# Designing a minibinder against a phage helix-turn-helix domain

The site on this helix-turn-helix domain protein, from an unclassified Caudoviricetes virus, posed a mixed chemical problem. Exposed hydrophobic side chains lay among lysines and arginines, so a binder had to cover greasy surface while accommodating positive charge.

Target sequence: MRFKLESIRSSWKMAKAISEPKPHHNKNPGKEDVLSALKSAPYGITIRDLMKKTGFVKGKVYRCINELVDHGVVIQKKRVGTSLFYFYIE

Starting 87-residue minibinder: LEEKINELISLVQKIGSLVSIIVSGRASANTFIEAFKTFDRISKLVETIEREARGDEEILSRARILDNIFDIHNSELYDFMRMVESQ

Co-folded model of the target and the binder:
Amino acid sequence: MRFKLESIRSSWKMAKAISEPKPHHNKNPGKEDVLSALKSAPYGITIRDLMKKTGFVKGKVYRCINELVDHGVVIQKKRVGTSLFYFYIE
Amino acid sequence: LEEKINELISLVQKIGSLVSIIVSGRASANTFIEAFKTFDRISKLVETIEREARGDEEILSRARILDNIFDIHNSELYDFMRMVESQ
Repeated sequence: MRFKLESIRSSWKMAKAISEPKPHHNKNPGKEDVLSALKSAPYGITIRDLMKKTGFVKGKVYRCINELVDHGVVIQKKRVGTSLFYFYIE
Repeated sequence: LEEKINELISLVQKIGSLVSIIVSGRASANTFIEAFKTFDRISKLVETIEREARGDEEILSRARILDNIFDIHNSELYDFMRMVESQ
């Protein structure tokens, strides 16, 4: 398992370096905008609506959510039909 | 416009297959590169379909369903990558 994870991490880092825009210093990381949008939707919110509220592209919304979770923010997901809703949990 | 919907179906199926390979631990760098490329193609195609459909609710509904399925796959991918980055 450890051997596989190191290979996956290396492959991910290589692909990220090739596929992402030139990584300048991120002057506006955006995670607080995504958190604010989550808090404003107590009944849950989709990625599509997060994109609309923040003006961020889909990939940035997902990266912001991951940053929030890494910093201890509790975000739950619920599938309703084909839609996936995200919930901020106090 | 029907041809664009058919392409979207194919791309969403492709991203699903790529995510399955990634989360199973069998991905190479090329697998991730292809997944990112496919992600971008789907996102742009959805925008194009929604712009061109203009009031055709049957087409718009199909595109939105496919975009929602895409987000099911995206959720799996980004959860996995968060775990990998935390190791």

Nothing was measured in a lab: every structure and outcome here came from computer prediction.

In the starting model, the binder's second helix lay against the target helix bearing Ile8, Trp12 and Ala15. Its third helix ran past the target's Arg48, Lys58 and Tyr62 and a neighbouring strand surface. Each variant carried mutations in the binder and was compared with the incumbent, the best design up to that point.

## Around the target's Lys58 and Arg48

As a result of F39W and N74V, predicted affinity was lost. Binder Trp39 covered the target's Lys58 and Gly59 as phenylalanine had, and Val74 met the target's Tyr62 as asparagine had. Elsewhere, some contacts formed, while binder Asn68 stopped packing against the target's Thr82 and Ser83. The pair may have shifted the fit, but neither mutation could be blamed individually, and the starting design stayed.

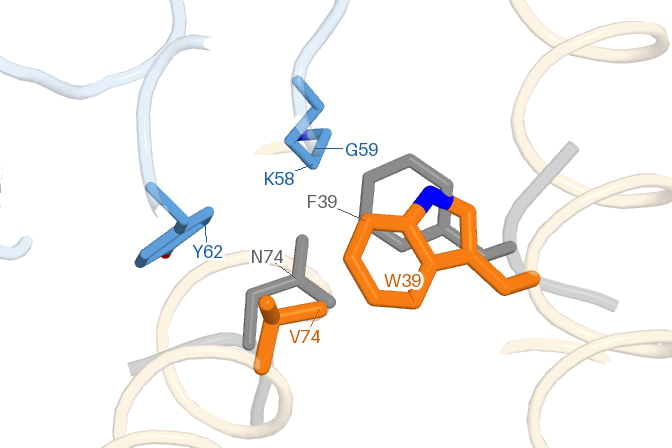
F39W and N74V beside the target's Lys58, Gly59 and Tyr62, with old side chains gray, new ones orange and target residues blue. Here and below, any dashes link polar atoms that lie close in one sampled model; the text counts only contacts that most of the models share.

With R64H swapped in, the design ended up a stronger predicted binder. Arg64, on the binder's third helix, had put a positive charge close to the target's Arg48. Histidine, usually neutral, packed against that arginine instead, and binder Asn68 gained hydrogen bonds to the target's Arg48 and Thr82. Relief of repulsion probably outweighed the loss of binder Glu50's salt bridge to Arg48. This became the incumbent.

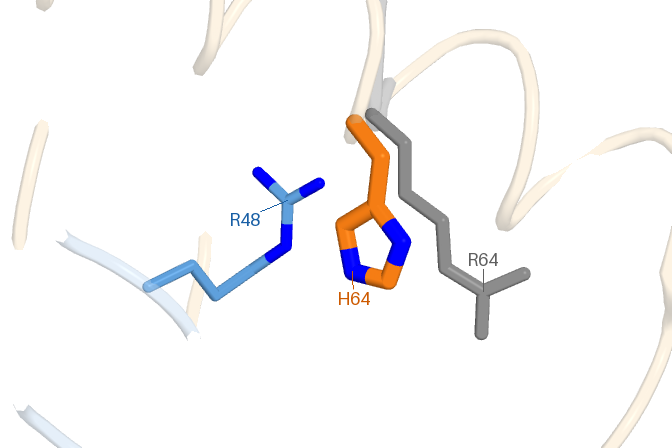
R64H next to the target's Arg48.

The variant with V23K and S43D was predicted to be a much weaker binder and was dropped. Position 23, in the binder's first helix, had no consistent target contact either way. Binder Asp43 formed a salt bridge with the target's Lys58, which serine had only grazed, while binder Asn68 lost its hydrogen bond to Thr82 on the target. These contacts hardly explained so large a drop; either new charge might have disturbed the binder's own packing.

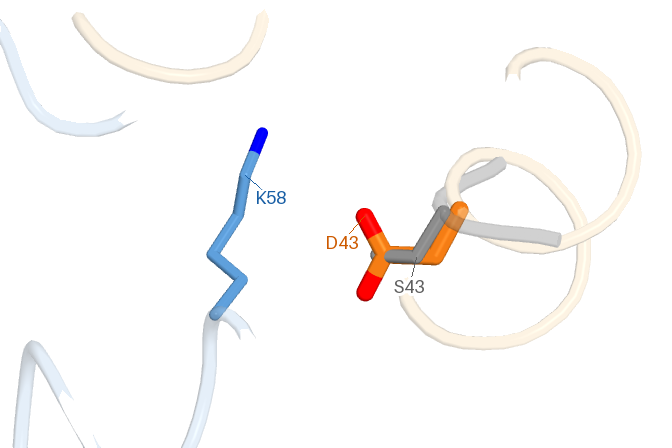
S43D next to the target's Lys58.

Adding D67S and Q87N made predicted binding far weaker, and both were discarded. Binder Asp67 had bridged the target's Arg48 and Lys58, and the terminal Gln87 had rested on the target's Leu5. The variant could not be placed reliably, so its new contacts were unknown. Removing a carboxylate from between two positive groups seemed the likelier cause, though it was not tested alone.

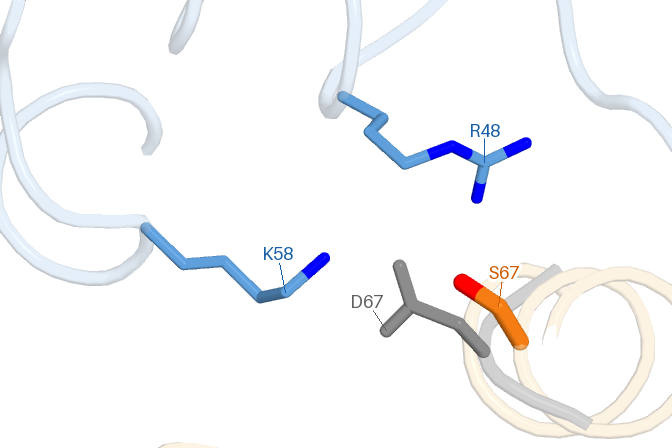
D67S laid onto the earlier design's pose, with the target's Arg48 and Lys58.

## The target's strands and Trp12 helix

As a result of I72L, predicted affinity was neither gained nor lost. Ile72, on the binder's third helix, had touched the target's Arg79 and Thr82, and leucine also reached Leu84. The two side chains are equally large and similarly hydrophobic, and the extra reach apparently counted for little. The incumbent kept isoleucine.

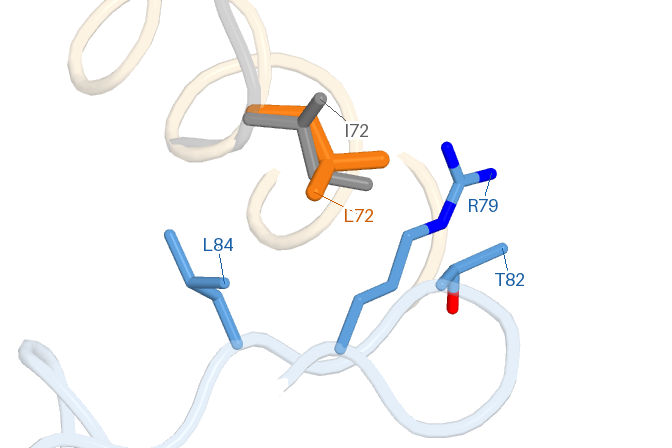
I72L against the target's Arg79, Thr82 and Leu84.

With F36Y and H64N swapped in, the design ended up a much weaker predicted binder. Binder Tyr36 kept phenylalanine's contacts with the target's Trp12, Ala15, Lys16 and Ser19, adding a hydrogen bond to Trp12 and a contact with Glu20. Binder Asn64 both touched and hydrogen-bonded to the target's Arg48, and binder Glu50 recovered its salt bridge there. However, binder Asn68 lost the hydrogen bonds it had gained with His64. The new polar contacts may simply have displaced better ones, and neither mutation was kept.

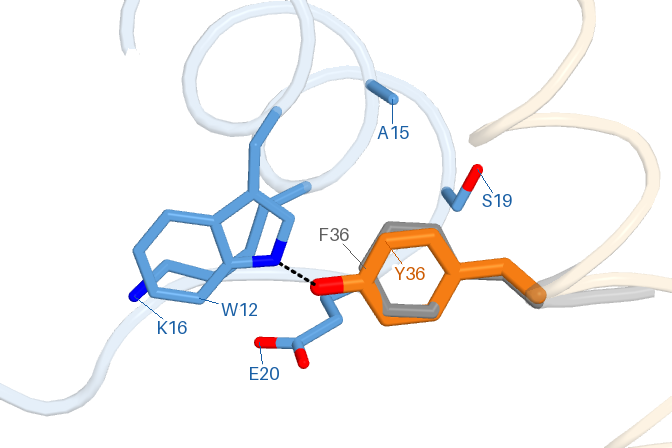
F36Y among the target's Trp12, Ala15, Lys16, Ser19 and Glu20.

The variant with G25L and Y78F was predicted to be a stronger binder than the incumbent and replaced it. In the loop after the binder's first helix, Gly25 had scarcely reached the target's Lys4 and Ile8, whereas leucine packed against both. On the third helix, Phe78 only brushed the target's Tyr62, which Tyr78 had leaned on. Added hydrophobic coverage from the loop was a plausible explanation, but the two mutations shared the credit.

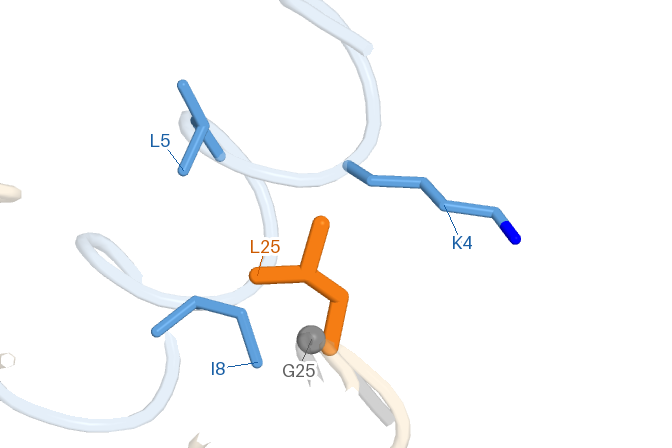
G25L near the target's Lys4, Leu5 and Ile8.

Adding A29L and I72L made predicted binding tighter, and both were carried forward. Ala29, on the binder's second helix, had touched the target's Ser11 and Met14. Leucine gave up a backbone hydrogen bond to Ser11 but extended the packing to Ala15. Binder Leu72 again spanned the target's Arg79, Thr82 and Leu84. Since I72L alone had been neutral in an earlier background, Leu29 probably supplied most of the gain.

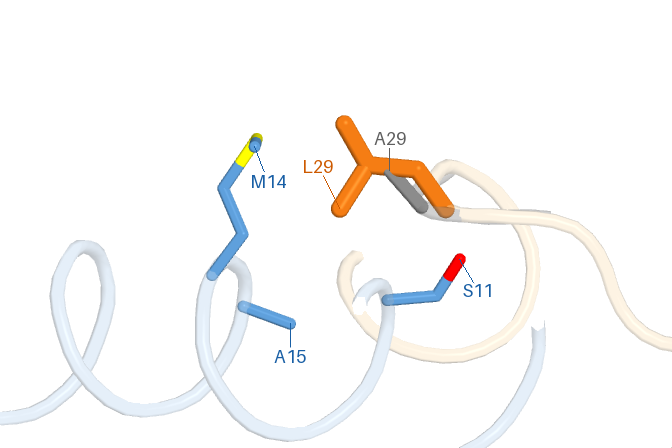
A29L against the target's Ser11, Met14 and Ala15.

As a result of L29G, a great deal of predicted affinity was lost, so leucine stayed. Binder Leu29 had covered the target's Ser11, Met14 and Ala15, while glycine was left just grazing Ser11. This single mutation supported the idea that the patch wanted nonpolar bulk, although glycine may also have loosened the binder's helix.

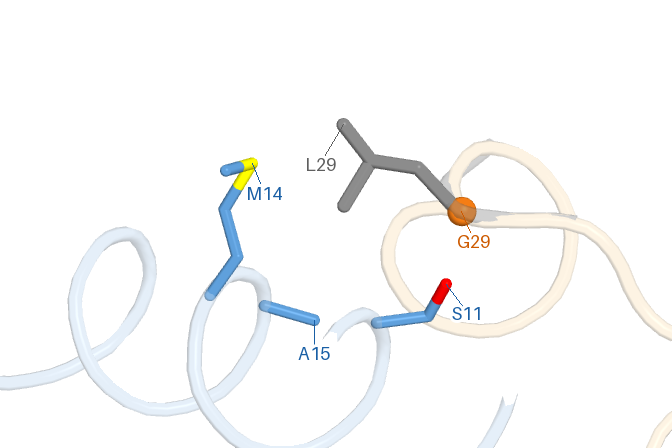
L29G beside the target's Ser11, Met14 and Ala15.

With A27I and L72A swapped in, the design ended up a far weaker predicted binder and was set aside. Ala27, in the binder's loop, had been in marginal contact with the target's Ile8, and Leu72 had covered the target's Arg79, Thr82 and Leu84. No dependable arrangement emerged for the variant. Alanine might have left the strand surface bare, or branched isoleucine might have crowded the loop.

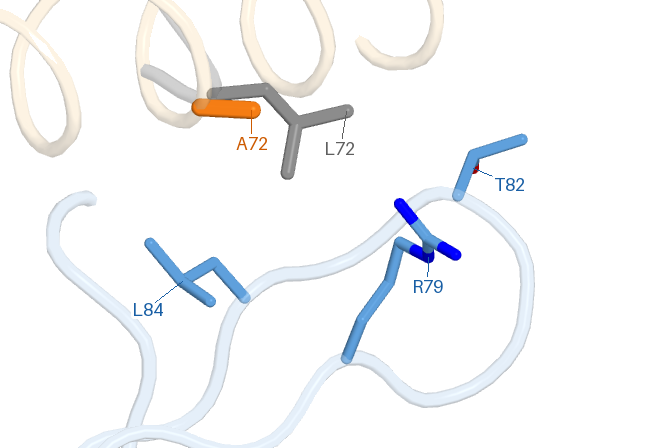
L72A with the target's Arg79, Thr82 and Leu84.

## Aromatic contacts and salt bridges along the binder's helices

The F32Q variant was predicted to be a weaker binder than the incumbent, which remained in place. Phe32, on the binder's second helix, had packed against the target's Ile8, Ser11, Trp12 and Ala15. Glutamine kept Ser11 and Trp12 and hydrogen-bonded to the Trp12 backbone, but lost Ile8 and Ala15. That bond, even with new packing from binder Leu25 and Leu77, apparently could not replace a nonpolar ring.

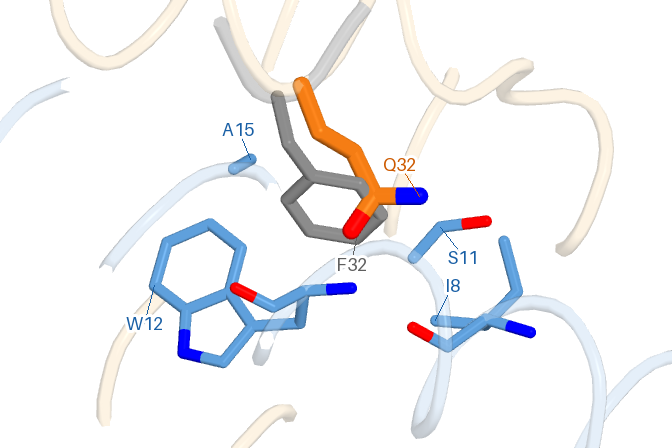
F32Q among the target's Ile8, Ser11, Trp12 and Ala15.

Adding D67N and R82K made predicted binding much weaker, with no trustworthy model of the complex, so neither was kept. Binder Asp67 had paired with the target's Arg48 and Lys58, while binder Arg82 had touched the target's Val69 and paired with Asp70. Lysine preserves a positive charge, whereas asparagine keeps aspartate's shape without its charge. That cast more suspicion on position 67, without clearing position 82.

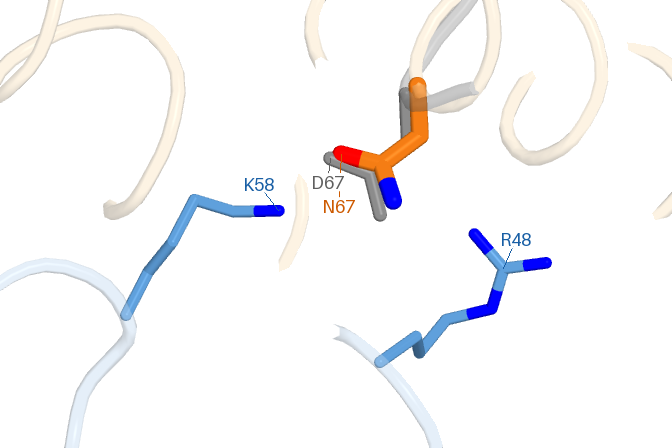
D67N laid onto the earlier design's pose, with the target's Arg48 and Lys58.

As a result of F32Y and M81V, predicted affinity was lost, and the incumbent stood. Binder Tyr32 still met the target's Ser11, Trp12 and Ala15, and the shorter Val81, on the third helix, still met Trp12. Both positions lost contact with the target's Ile8, although binder Leu25 picked it up. Poorer coverage of Ile8 would fit this result and F32Q alike, but the blame here could not be divided.

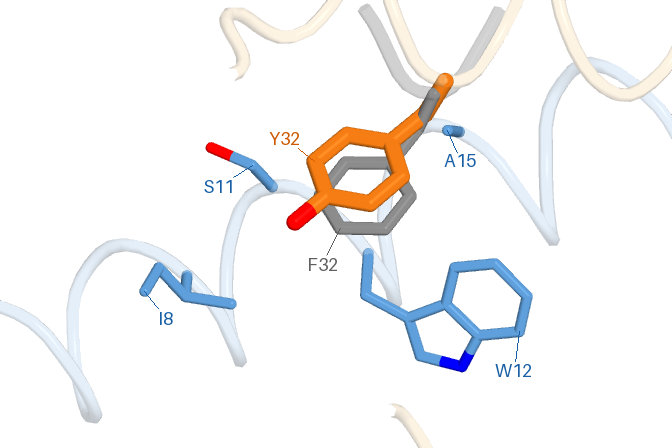
F32Y among the target's Ile8, Ser11, Trp12 and Ala15.

With F36M and D67N swapped in, the design ended up a much weaker predicted binder and was rejected. Its placement was too uncertain to read contacts from. Flexible methionine replaced the binder ring that had covered the target's Trp12, Ala15, Lys16 and Ser19, and the charge facing the target's Arg48 and Lys58 was again removed. Every variant lacking Asp67 had fared this way, though always with a second mutation, so methionine's own effect remained unknown.

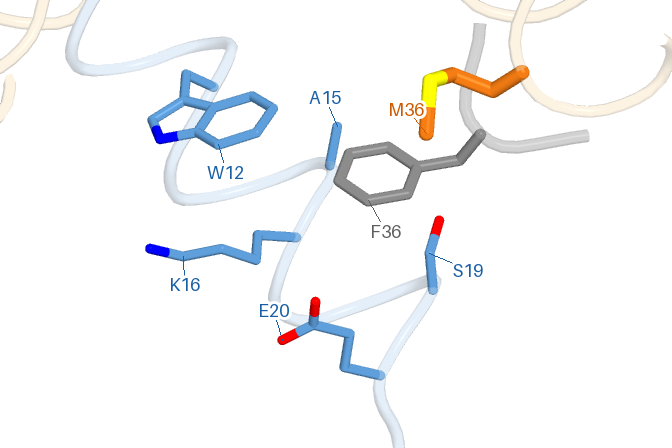
F36M laid onto the earlier design's pose, with the target's Trp12, Ala15, Lys16, Ser19 and Glu20.

The F39I variant was predicted to be a far weaker binder, and phenylalanine was retained. Phe39, on the binder's second helix, had lain across the target's Lys58, Gly59 and Tyr62, while isoleucine made no lasting target contact. Glycine leaves room for a flat ring to approach a helix, and the shorter, branched side chain probably could not reach. The earlier Trp39 variant offered no evidence that a larger ring helped.

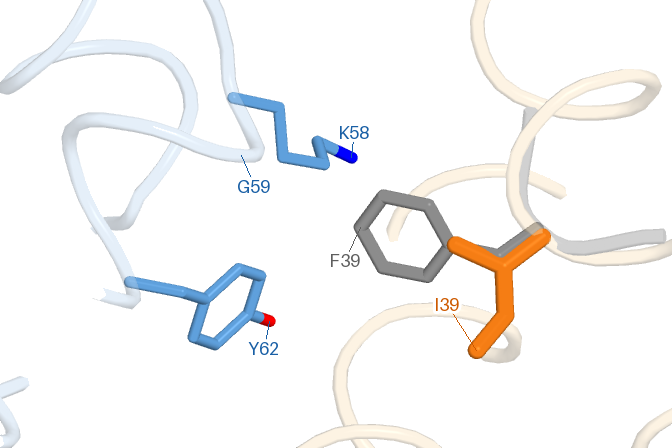
F39I near the target's Lys58, Gly59 and Tyr62.

Adding H64D made predicted binding much weaker, so histidine stayed. Binder Asp64 replaced packing against the target's Arg48 with a salt bridge, and binder Asp71 gained a backbone hydrogen bond to the target's Tyr62. Yet binder Phe39 lost its hold on the target's Lys58, Gly59 and Tyr62. The new charge pair may have pulled the binder out of register. Of the residues tried at position 64, a neutral ring seemed to suit it best.

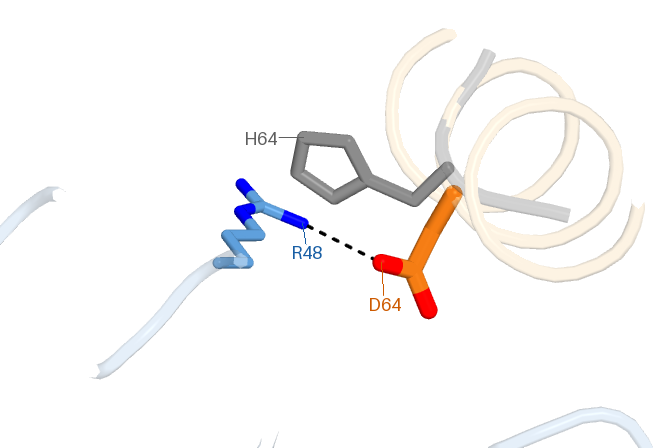
H64D next to the target's Arg48.

As a result of L25M and F78L, predicted affinity fell sharply, and the pair was dropped. In this incumbent, binder Leu25 had touched the target's Met1, and binder Phe78 had settled against the target's Trp12 and Tyr62. The variant gave no credible pose. Losing a ring between two aromatic residues was a plausible cause, but the loop mutation could also have contributed.

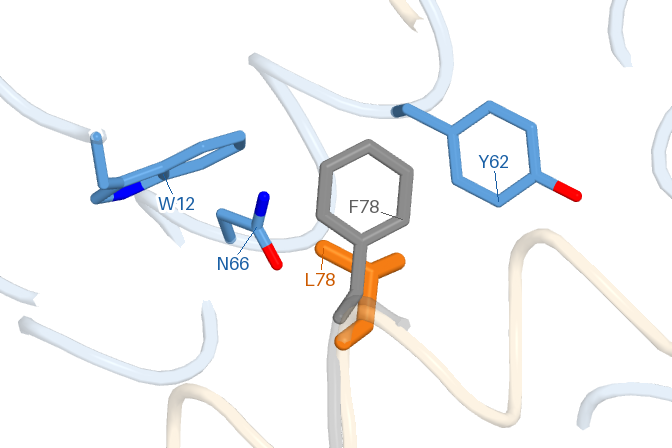
F78L laid onto the earlier design's pose, with the target's Trp12, Tyr62 and Asn66.

## The whole interface

The best design carried G25L, A29L, R64H, I72L and Y78F. It was predicted to bind far better than the starting design, with a confidently modelled interface.

Final sequence: LEEKINELISLVQKIGSLVSIIVSLRASLNTFIEAFKTFDRISKLVETIEREARGDEEILSRAHILDNIFDLHNSELFDFMRMVESQ

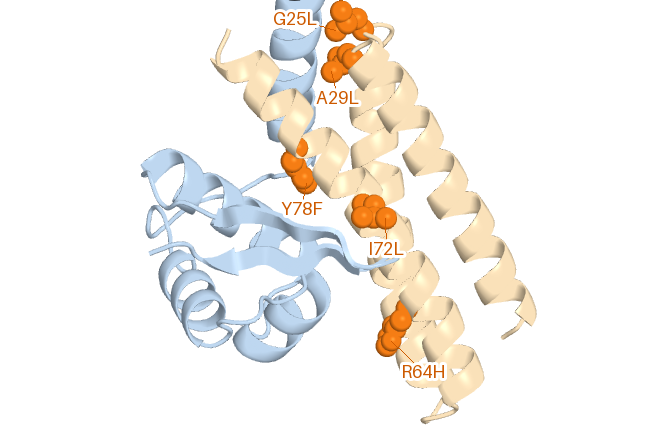
The final complex, with the target pale blue, the binder pale orange and side chains that differ from the start as orange spheres.

The predictions favored broad nonpolar coverage of the target's Trp12 helix, with binder Leu29 over Met14 and Ala15, and Phe32 reaching Ile8 and Trp12. They also favored binder Phe39 across the target's Lys58, Gly59 and Tyr62, and a neutral His64 against Arg48. Single mutations supported each of these choices.

Paired mutations gave less certain support for an acidic binder Asp67 between the target's Arg48 and Lys58, and for Leu25, Phe36, Phe78 and Met81 around the target's N-terminal end and Trp12. At binder position 72, leucine and isoleucine served about equally on the strand surface. Binder Asn68, Asp71, Ser75, Asp79 and Glu85 made further polar contacts but were never varied.

The predictions argued against shrinking the hydrophobic anchors, making position 32 polar, or placing either arginine or aspartate at position 64. They also gave no reason to add salt bridges or hydrogen bonds for their own sake, since several variants gained one and still had weaker predicted binding.